# Substitutions in a nanobody against a Saccharopolyspora GAF domain-containing protein

The target was a GAF domain-containing protein from Saccharopolyspora.

Target sequence: MAAVVDCSALLRAAAPEAASAGVVVVTGGEPDLRCCTDRRARQLDLVQFLLGSGPCVEAARGCTARANTTEIRTHWPDFALCARTLHVHSFLCAPLLLDDEVVATLDLYGDRSYAFDRIDEHRMAGLAGAATAALRRGAAPLAPPRRRRTLR

Starting nanobody (the binder), numbered sequentially along the chain: QVQLVETGGGLVQAGGSLRLSCAASGNINSSSTMGWYRQAPGKQRELVAAIRNKTGIFYADSVQGRFTISRDNAKNAVYLQMNSLTPEDTAVYFCNARPYDGRIFEPKDAYWGQGTQVTVSS

Modelled complex:
Amino acid sequence: MAAVVDCSALLRAAAPEAASAGVVVVTGGEPDLRCCTDRRARQLDLVQFLLGSGPCVEAARGCTARANTTEIRTHWPDFALCARTLHVHSFLCAPLLLDDEVVATLDLYGDRSYAFDRIDEHRMAGLAGAATAALRRGAAPLAPPRRRRTLR
Amino acid sequence: QVQLVETGGGLVQAGGSLRLSCAASGNINSSSTMGWYRQAPGKQRELVAAIRNKTGIFYADSVQGRFTISRDNAKNAVYLQMNSLTPEDTAVYFCNARPYDGRIFEPKDAYWGQGTQVTVSS
Repeated sequence: MAAVVDCSALLRAAAPEAASAGVVVVTGGEPDLRCCTDRRARQLDLVQFLLGSGPCVEAARGCTARANTTEIRTHWPDFALCARTLHVHSFLCAPLLLDDEVVATLDLYGDRSYAFDRIDEHRMAGLAGAATAALRRGAAPLAPPRRRRTLR
Repeated sequence: QVQLVETGGGLVQAGGSLRLSCAASGNINSSSTMGWYRQAPGKQRELVAAIRNKTGIFYADSVQGRFTISRDNAKNAVYLQMNSLTPEDTAVYFCNARPYDGRIFEPKDAYWGQGTQVTVSS
């Protein structure tokens, strides 16, 4: 993934609370792990989309998801087992929007519970904007989302 | 309506290899996720490997580099080649399928096989 390196430094600088972070482009019908700070972020992003479950999947639907280990175990038990073996204890995943459409997710993973408690909505909007700008600079065209079937 | 049948388990010495196979009956399209889980006695079930397509392949850290998952869509089958086995790989291995109907972001019920025992002796 040649583009991963360019986004990686931006993610590390913008969200130092995150031990691992990633950006997944979701406009092509298959998840595209566009930017990962490390292998842990890649594994966590990939497994959620393979299972169809997890906070990153909620973000792909347009809903910011914040969770610690207890919430993850309750809502996404298969993902929680993977997260535990990778030593991740807090999660913040948010949609990245272009023209009011979700085009990607920003996924933050913390080494400790409550790592993201100080990232309020204002700061999250700034992070989302920076990540979206980085995608535009580093990506081949972000194709407009194709019309999708109604969610069921 | 989907049945999964695992084969290939057995007893093997440490350092040895086994190949697990799982054949699916029923309607599983090429975009579904198929995978292998394992459960040792007294432990929680864990995901070992999953595959959707050539770029959508996941391995647990404990098996990375030793196990290879592959898929044959024409046969509706998924395979797990297990090399360099250690006694810690001893478990019941379960095949799993998660159908996909064009809505990549919706949860789907998983189908499970009955499991096949893998025992690695030292």

All structures and outcomes here are computed predictions, and none was tested by experiment.

## T33R

The binder's Thr33, in CDR1, lay against the target's Leu50 and hydrogen-bonded to its backbone. With arginine there, the mutant was a far poorer predicted binder than the starting design, and no reliable complex emerged. A long, charged side chain probably could not be accommodated where the small threonine had met a hydrophobic residue.

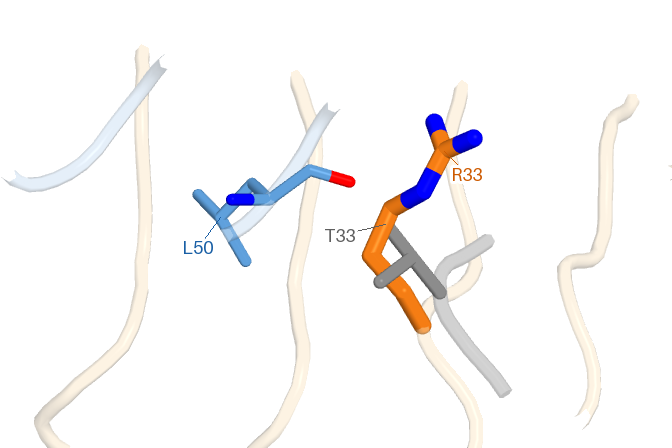
T33R beside the target's Leu50, with the old side chain in gray, the new one in orange and the target in blue. In every panel, a dashed line is a polar contact in that particular model; the text goes by what most predictions agree on, which may be fewer bonds.

## A50V and F58L

In CDR2, Ala50 grazed the target's Leu50, while Phe58 rested on the target's helical residues Gln43, Leu46 and Val47. This pair of substitutions gave a much poorer predicted binder, with no dependable pose. Leucine may have covered the helix less well than the flat ring, or the branched valine may have crowded Leu50.

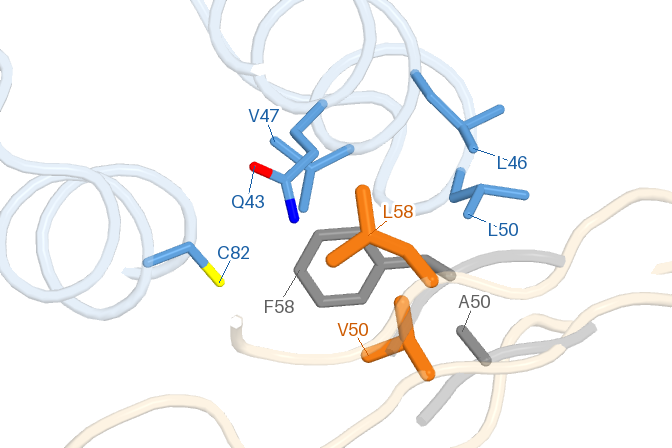
F58L and A50V with the target's Gln43, Leu46, Val47, Leu50 and Cys82.

## F58L and R103Y

The same substitution of the helix-facing Phe58 was combined with one at Arg103, a CDR3 residue without a consistent target contact. The mutant was again a far poorer predicted binder and could not be placed reliably. Loss of the Phe58 ring was the likelier cause, since both this mutant and the previous one lacked it, though R103Y may have contributed.

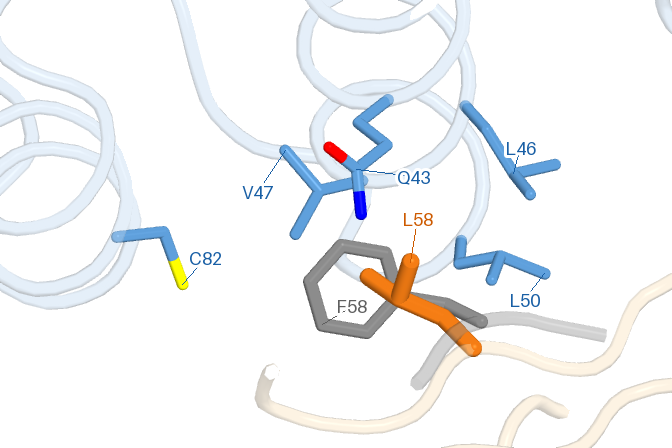
F58L with the target's Gln43, Leu46, Val47, Leu50 and Cys82.

## T33Y, G56S and F105G

Thr33 bonded to the backbone of the target's Leu50, and Gly56 in CDR2 brushed Leu46 and Leu50. Phe105 in CDR3 lay against the target's Val26, Phe49 and Ala60, with its backbone hydrogen-bonded to Arg61. Changing all three produced a far poorer predicted binder.

Tyr33 met the target's Phe49 and Leu50 but lacked threonine's hydrogen bond, Ser56 made only glancing contact, and Gly105 kept just the backbone bond. The binder's Arg98, in CDR3, exchanged its salt bridge with the target's Asp78 for a bond to the Leu51 backbone. Removing the Phe105 ring plausibly cost much of the hydrophobic contact, but the effects could not be separated.

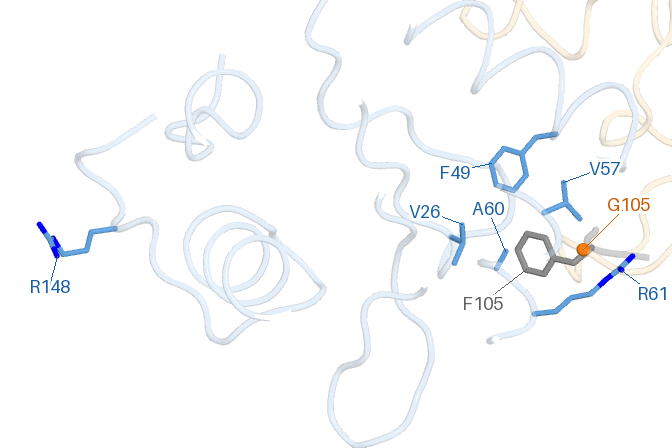
F105G with target residues including Val26, Phe49, Ala60 and Arg61.

## F105L

Here only Phe105 was changed, replacing the ring that met the target's Val26, Phe49 and Ala60. The leucine mutant was a poorer predicted binder. Leu105 merely skimmed the target's Leu51, Gly52 and Arg61, and the binder's framework Gln64 lost its hydrogen bond to the target's Arg39. Hydrophobicity alone was apparently insufficient, and the site seemed to need the ring's size and shape.

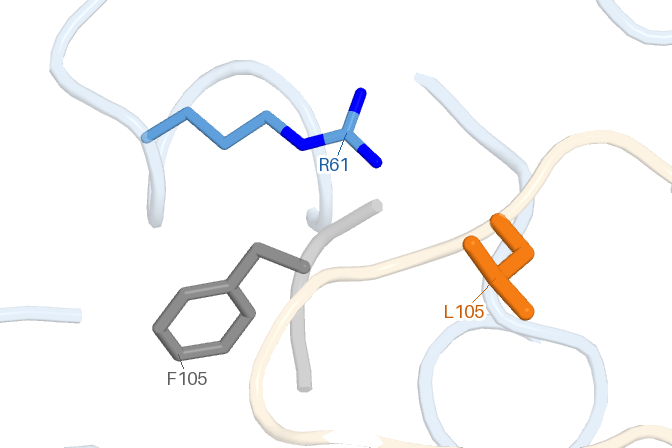
F105L near the target's Arg61, with the old binder superimposed on the new pose.

## Y59K

Tyr59 in CDR2 hydrogen-bonded to the target's Gln43 through its own backbone. With lysine, predicted binding was essentially unchanged. The backbone bond survived, although the binder's Gln64 let go of the target's Arg39. A main-chain contact can persist under very different side chains, which probably explained the tolerance.

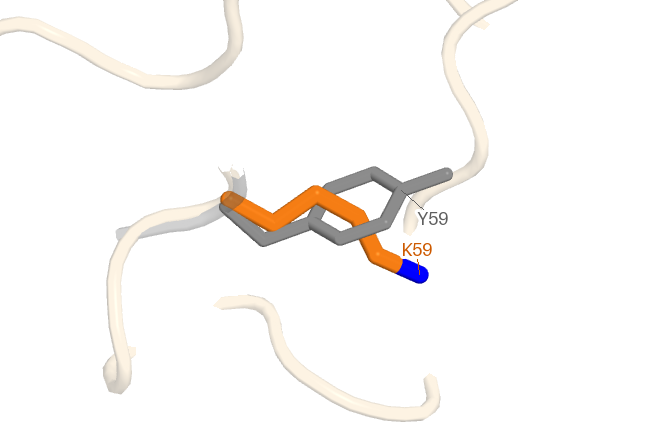
Y59K, with no target residue close enough to be drawn.

## Y59R and I104A

Tyr59 supplied that backbone bond, and Ile104 in CDR3 leaned on the target's loop residues Glu30 and Pro31. The double mutant was a comparable predicted binder to the starting design.

Arg59 only grazed the target's Gln43, and Ala104 its Arg61. The salt bridge from the binder's Arg52 to Glu30 disappeared, as did the hydrogen bonds from Gln64 and Phe105. However, Phe105 now lay against the target's Gly29, Glu30 and Pro31, perhaps compensating for the missing isoleucine.

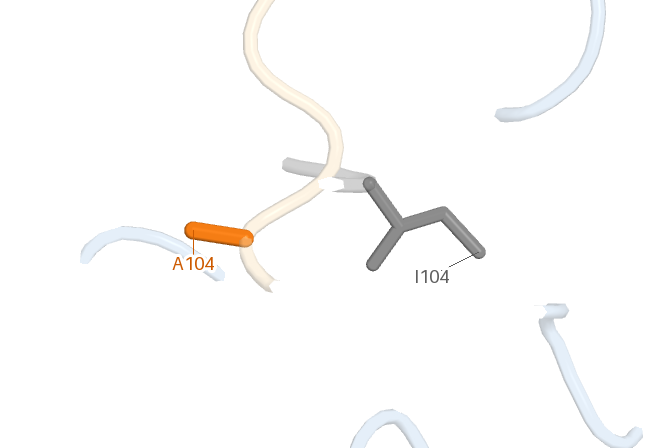
I104A, with the old binder superimposed on the new pose and no target residue near enough to draw.

## Y59T

Tyr59, with its main-chain bond to the target's Gln43, was next replaced by threonine. The mutant was neither a better nor a poorer predicted binder. The bond remained, while the binder's Ile104 slipped off the target's Pro31 and Phe105 off Ala60. The side chain at position 59 again appeared to matter little, and the starting design remained the best design so far.

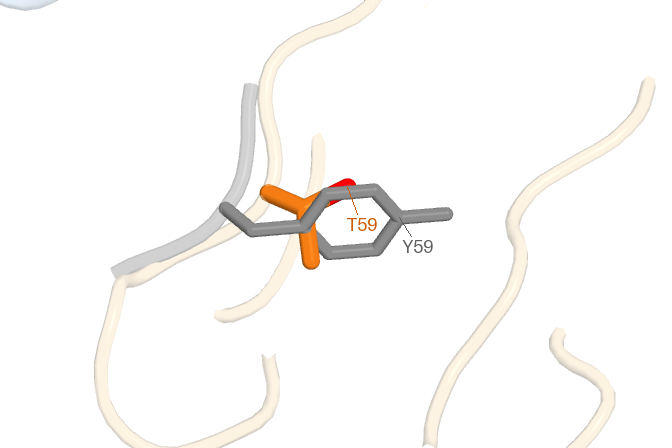
Y59T, with no target residue within drawing range.

## I57Y, R103Q and F105I

Ile57 in CDR2 brushed the target's Leu46 and Leu50, Arg103 had no regular partner, and Phe105 met Val26, Phe49 and Ala60. Together these substitutions made a poorer predicted binder.

The pose shifted, and all three new side chains touched the target only lightly. The binder's Tyr100 settled on the target's Gly29, but Arg52 lost its salt bridge to Glu30, and Phe58 and Tyr59 both left Gln43. The result agreed with F105L in suggesting that an aliphatic residue could not replace the ring, although the other substitutions may have shared the blame.

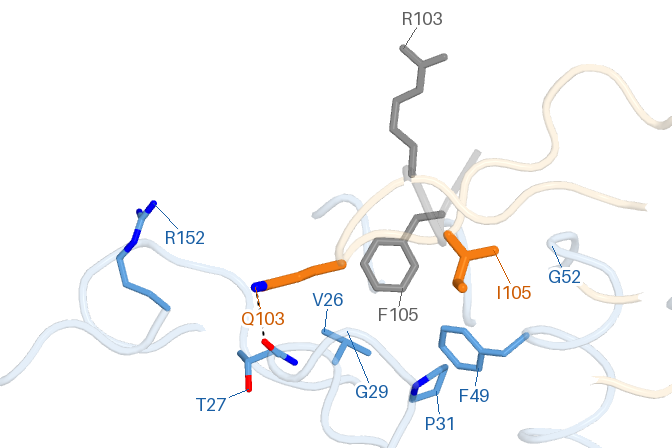
F105I and R103Q with target residues including Val26, Gly29, Pro31, Phe49 and Gly52.

## F58P and I104V

Phe58 covered the target's Gln43, Leu46 and Val47, and Ile104 contacted its Glu30 and Pro31. This mutant was a much poorer predicted binder, without a trustworthy pose. Since alanine had been tolerated at position 104, proline was the more likely cause. It removed the aromatic surface and could also have distorted the binder's strand.

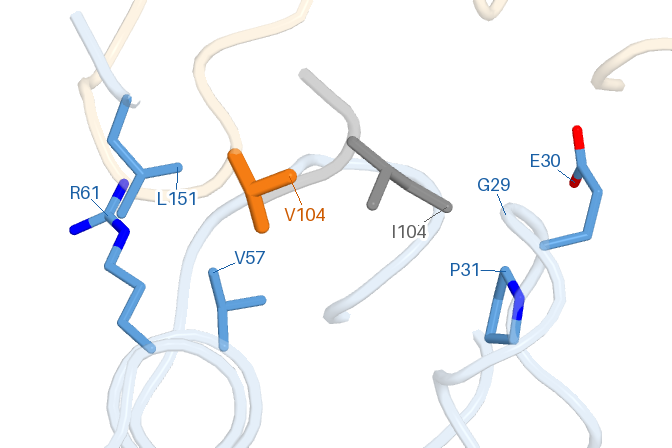
I104V, superimposed on the earlier design's pose, with target residues including Gly29, Glu30, Pro31 and Arg61.

## Y100L

Tyr100 in CDR3 made only marginal contact with the target's Gly29. Leucine in its place gave a better predicted binder, which became the best design so far.

Leu100 lightly touched the target's Phe49, Leu50, Leu51 and Gly52. The binder's Phe105 gained Pro31 and lost Ala60, while Ile104 left Glu30 and Pro31. A smaller nonpolar residue may have suited this hydrophobic stretch, but such faint contacts did not fully explain the gain.

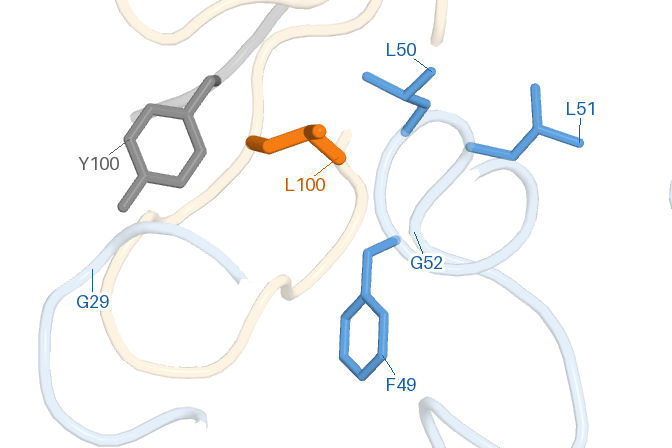
Y100L with the target's Gly29, Phe49, Leu50, Leu51 and Gly52.

## N53H and I104T

In the Y100L design, Asn53 in CDR2 hydrogen-bonded to the target's Glu30, and Ile104 now only skimmed Arg61. The double mutant was a better predicted binder, and both substitutions were carried forward.

His53 lost the bond to Glu30, but the binder's neighbors took over: Lys54 rested against Glu30, and Thr55 hydrogen-bonded to it and met Pro31. The backbone of Thr104 bonded to the target's Arg61. The gain may have come from these small loop adjustments, and neither substitution could be credited alone.

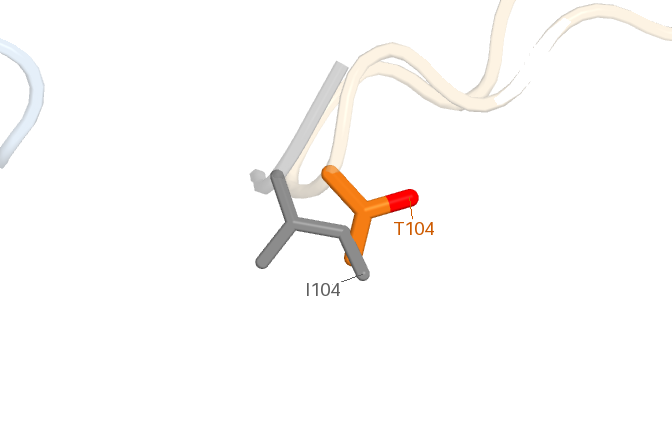
I104T, with no target residue close enough to appear.

## I51F, K54N and F58L

Within CDR2, Ile51 grazed the target's Leu50, Lys54 lay against Glu30, and Phe58 now contacted Gln43, Val47 and Cys82. Compared with the best design so far, the mutant was a far poorer predicted binder.

Phe51 and Asn54 kept their predecessors' contacts, and Leu58 still reached the target's Gln43, Leu46, Val47 and Leu50. The contacts therefore did not explain the drop, although it matched the earlier mutants carrying F58L.

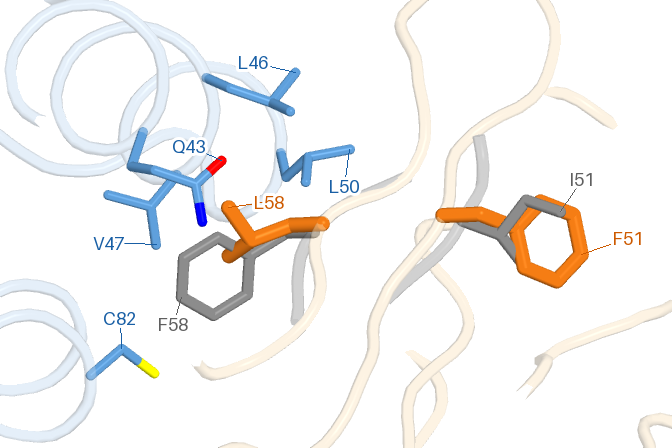
F58L and I51F with the target's Gln43, Leu46, Val47, Leu50 and Cys82.

## N29S, H53S and G56M

Asn29 in CDR1 had no steady partner, His53 just reached the target's Glu30, and Gly56 brushed Leu46 and Leu50. The result was a better predicted binder, and this triple mutant became the best design so far.

Met56 lay against the target's Glu30, Pro31, Leu46 and Leu50, and the binder's Phe58 regained Leu46. Ser53 restored a hydrogen bond to Glu30, while Ser29 stayed out of contact. The binder's Arg52 and Lys54 lost their hold on Glu30, and Thr55 left Pro31. The flexible, nonpolar methionine probably filled space between the target's loop and helix that glycine had left empty, though its effect was not isolated.

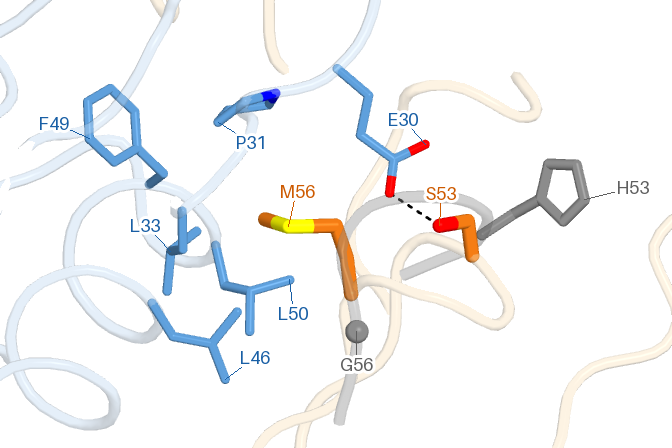
G56M and H53S with the target's Glu30, Pro31, Leu33, Leu46, Phe49 and Leu50.

## F58I, R98F and E106L

Phe58 rested on the target's Gln43, Leu46 and Val47. In CDR3, Arg98 lay on the target's Leu51 and formed a salt bridge with Asp78, while Glu106 formed one with Arg61. Substituting all three yielded a far poorer predicted binder.

Ile58 touched only the target's Val47 and Leu50. Phe98 kept Leu51, and Leu106 met Ala60 and Arg61, but neither could pair with a charge. The binder's Ser53 and Thr55 also lost their bonds to Glu30, and its Gln44 lost one to Arg84. Both the missing salt bridges and the missing ring probably contributed.

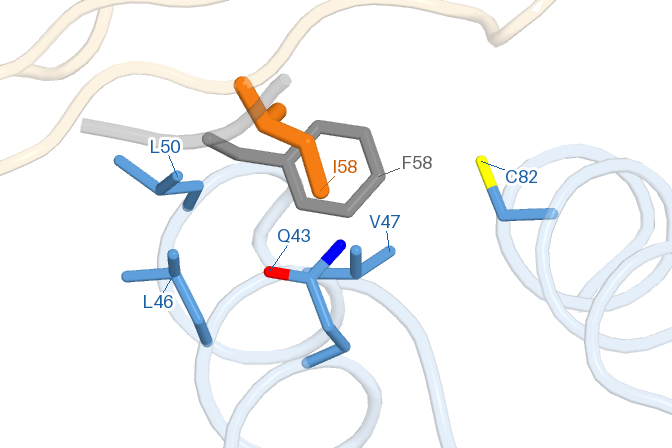
F58I with the target's Gln43, Leu46, Val47, Leu50 and Cys82.

## The final design

The best design overall carried N29S, N53S (by way of histidine), G56M, Y100L and I104T. It was a far better predicted binder than the starting nanobody, with a confidently modelled interface.

Final sequence: QVQLVETGGGLVQAGGSLRLSCAASGNISSSSTMGWYRQAPGKQRELVAAIRSKTMIFYADSVQGRFTISRDNAKNAVYLQMNSLTPEDTAVYFCNARPLDGRTFEPKDAYWGQGTQVTVSS

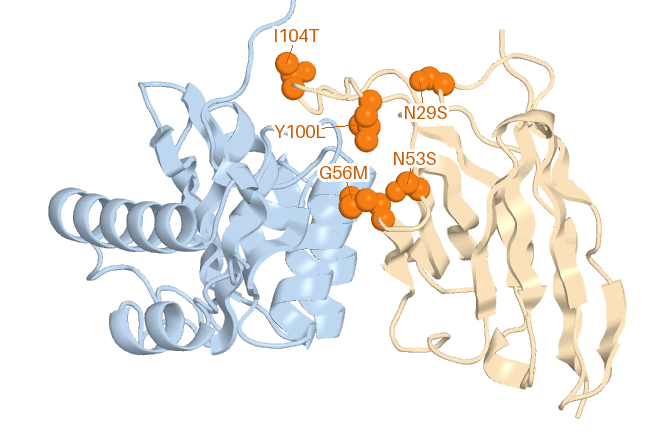
The final complex, with the target in pale blue, the binder in pale orange and the side chains that differ from the start as orange spheres.

## What this target wants from a binder

The predictions favored a hydrophobic center built on two binder rings: Phe58 on the target's Gln43, Leu46 and Val47, and Phe105 on its Pro31 and Phe49. Every mutant lacking either was a poorer predicted binder, although only position 105 was tested alone. They also favored the small Thr33 at the target's Leu50, leucine over tyrosine at binder position 100 and, as part of a combined change, methionine at 56.

Around that center, the favored design matched the target's charged residues with polar partners. The binder's Ser53 and Thr55 bonded to Glu30, Arg98 paired with Asp78, and Glu106 and the Thr104 backbone held Arg61. From the framework, Asp61 and Gln64 met the target's Arg39, Gln44 met Arg84, and Leu47 added a nonpolar contact with Cys82.

Binder positions 59 and 104, which bonded through their backbones, appeared tolerant of different side chains. The predictions argued against bulky residues at 33, against aliphatic or smaller replacements for either ring and, less certainly, against trading the salt bridges at 98 and 106 for hydrophobic contact.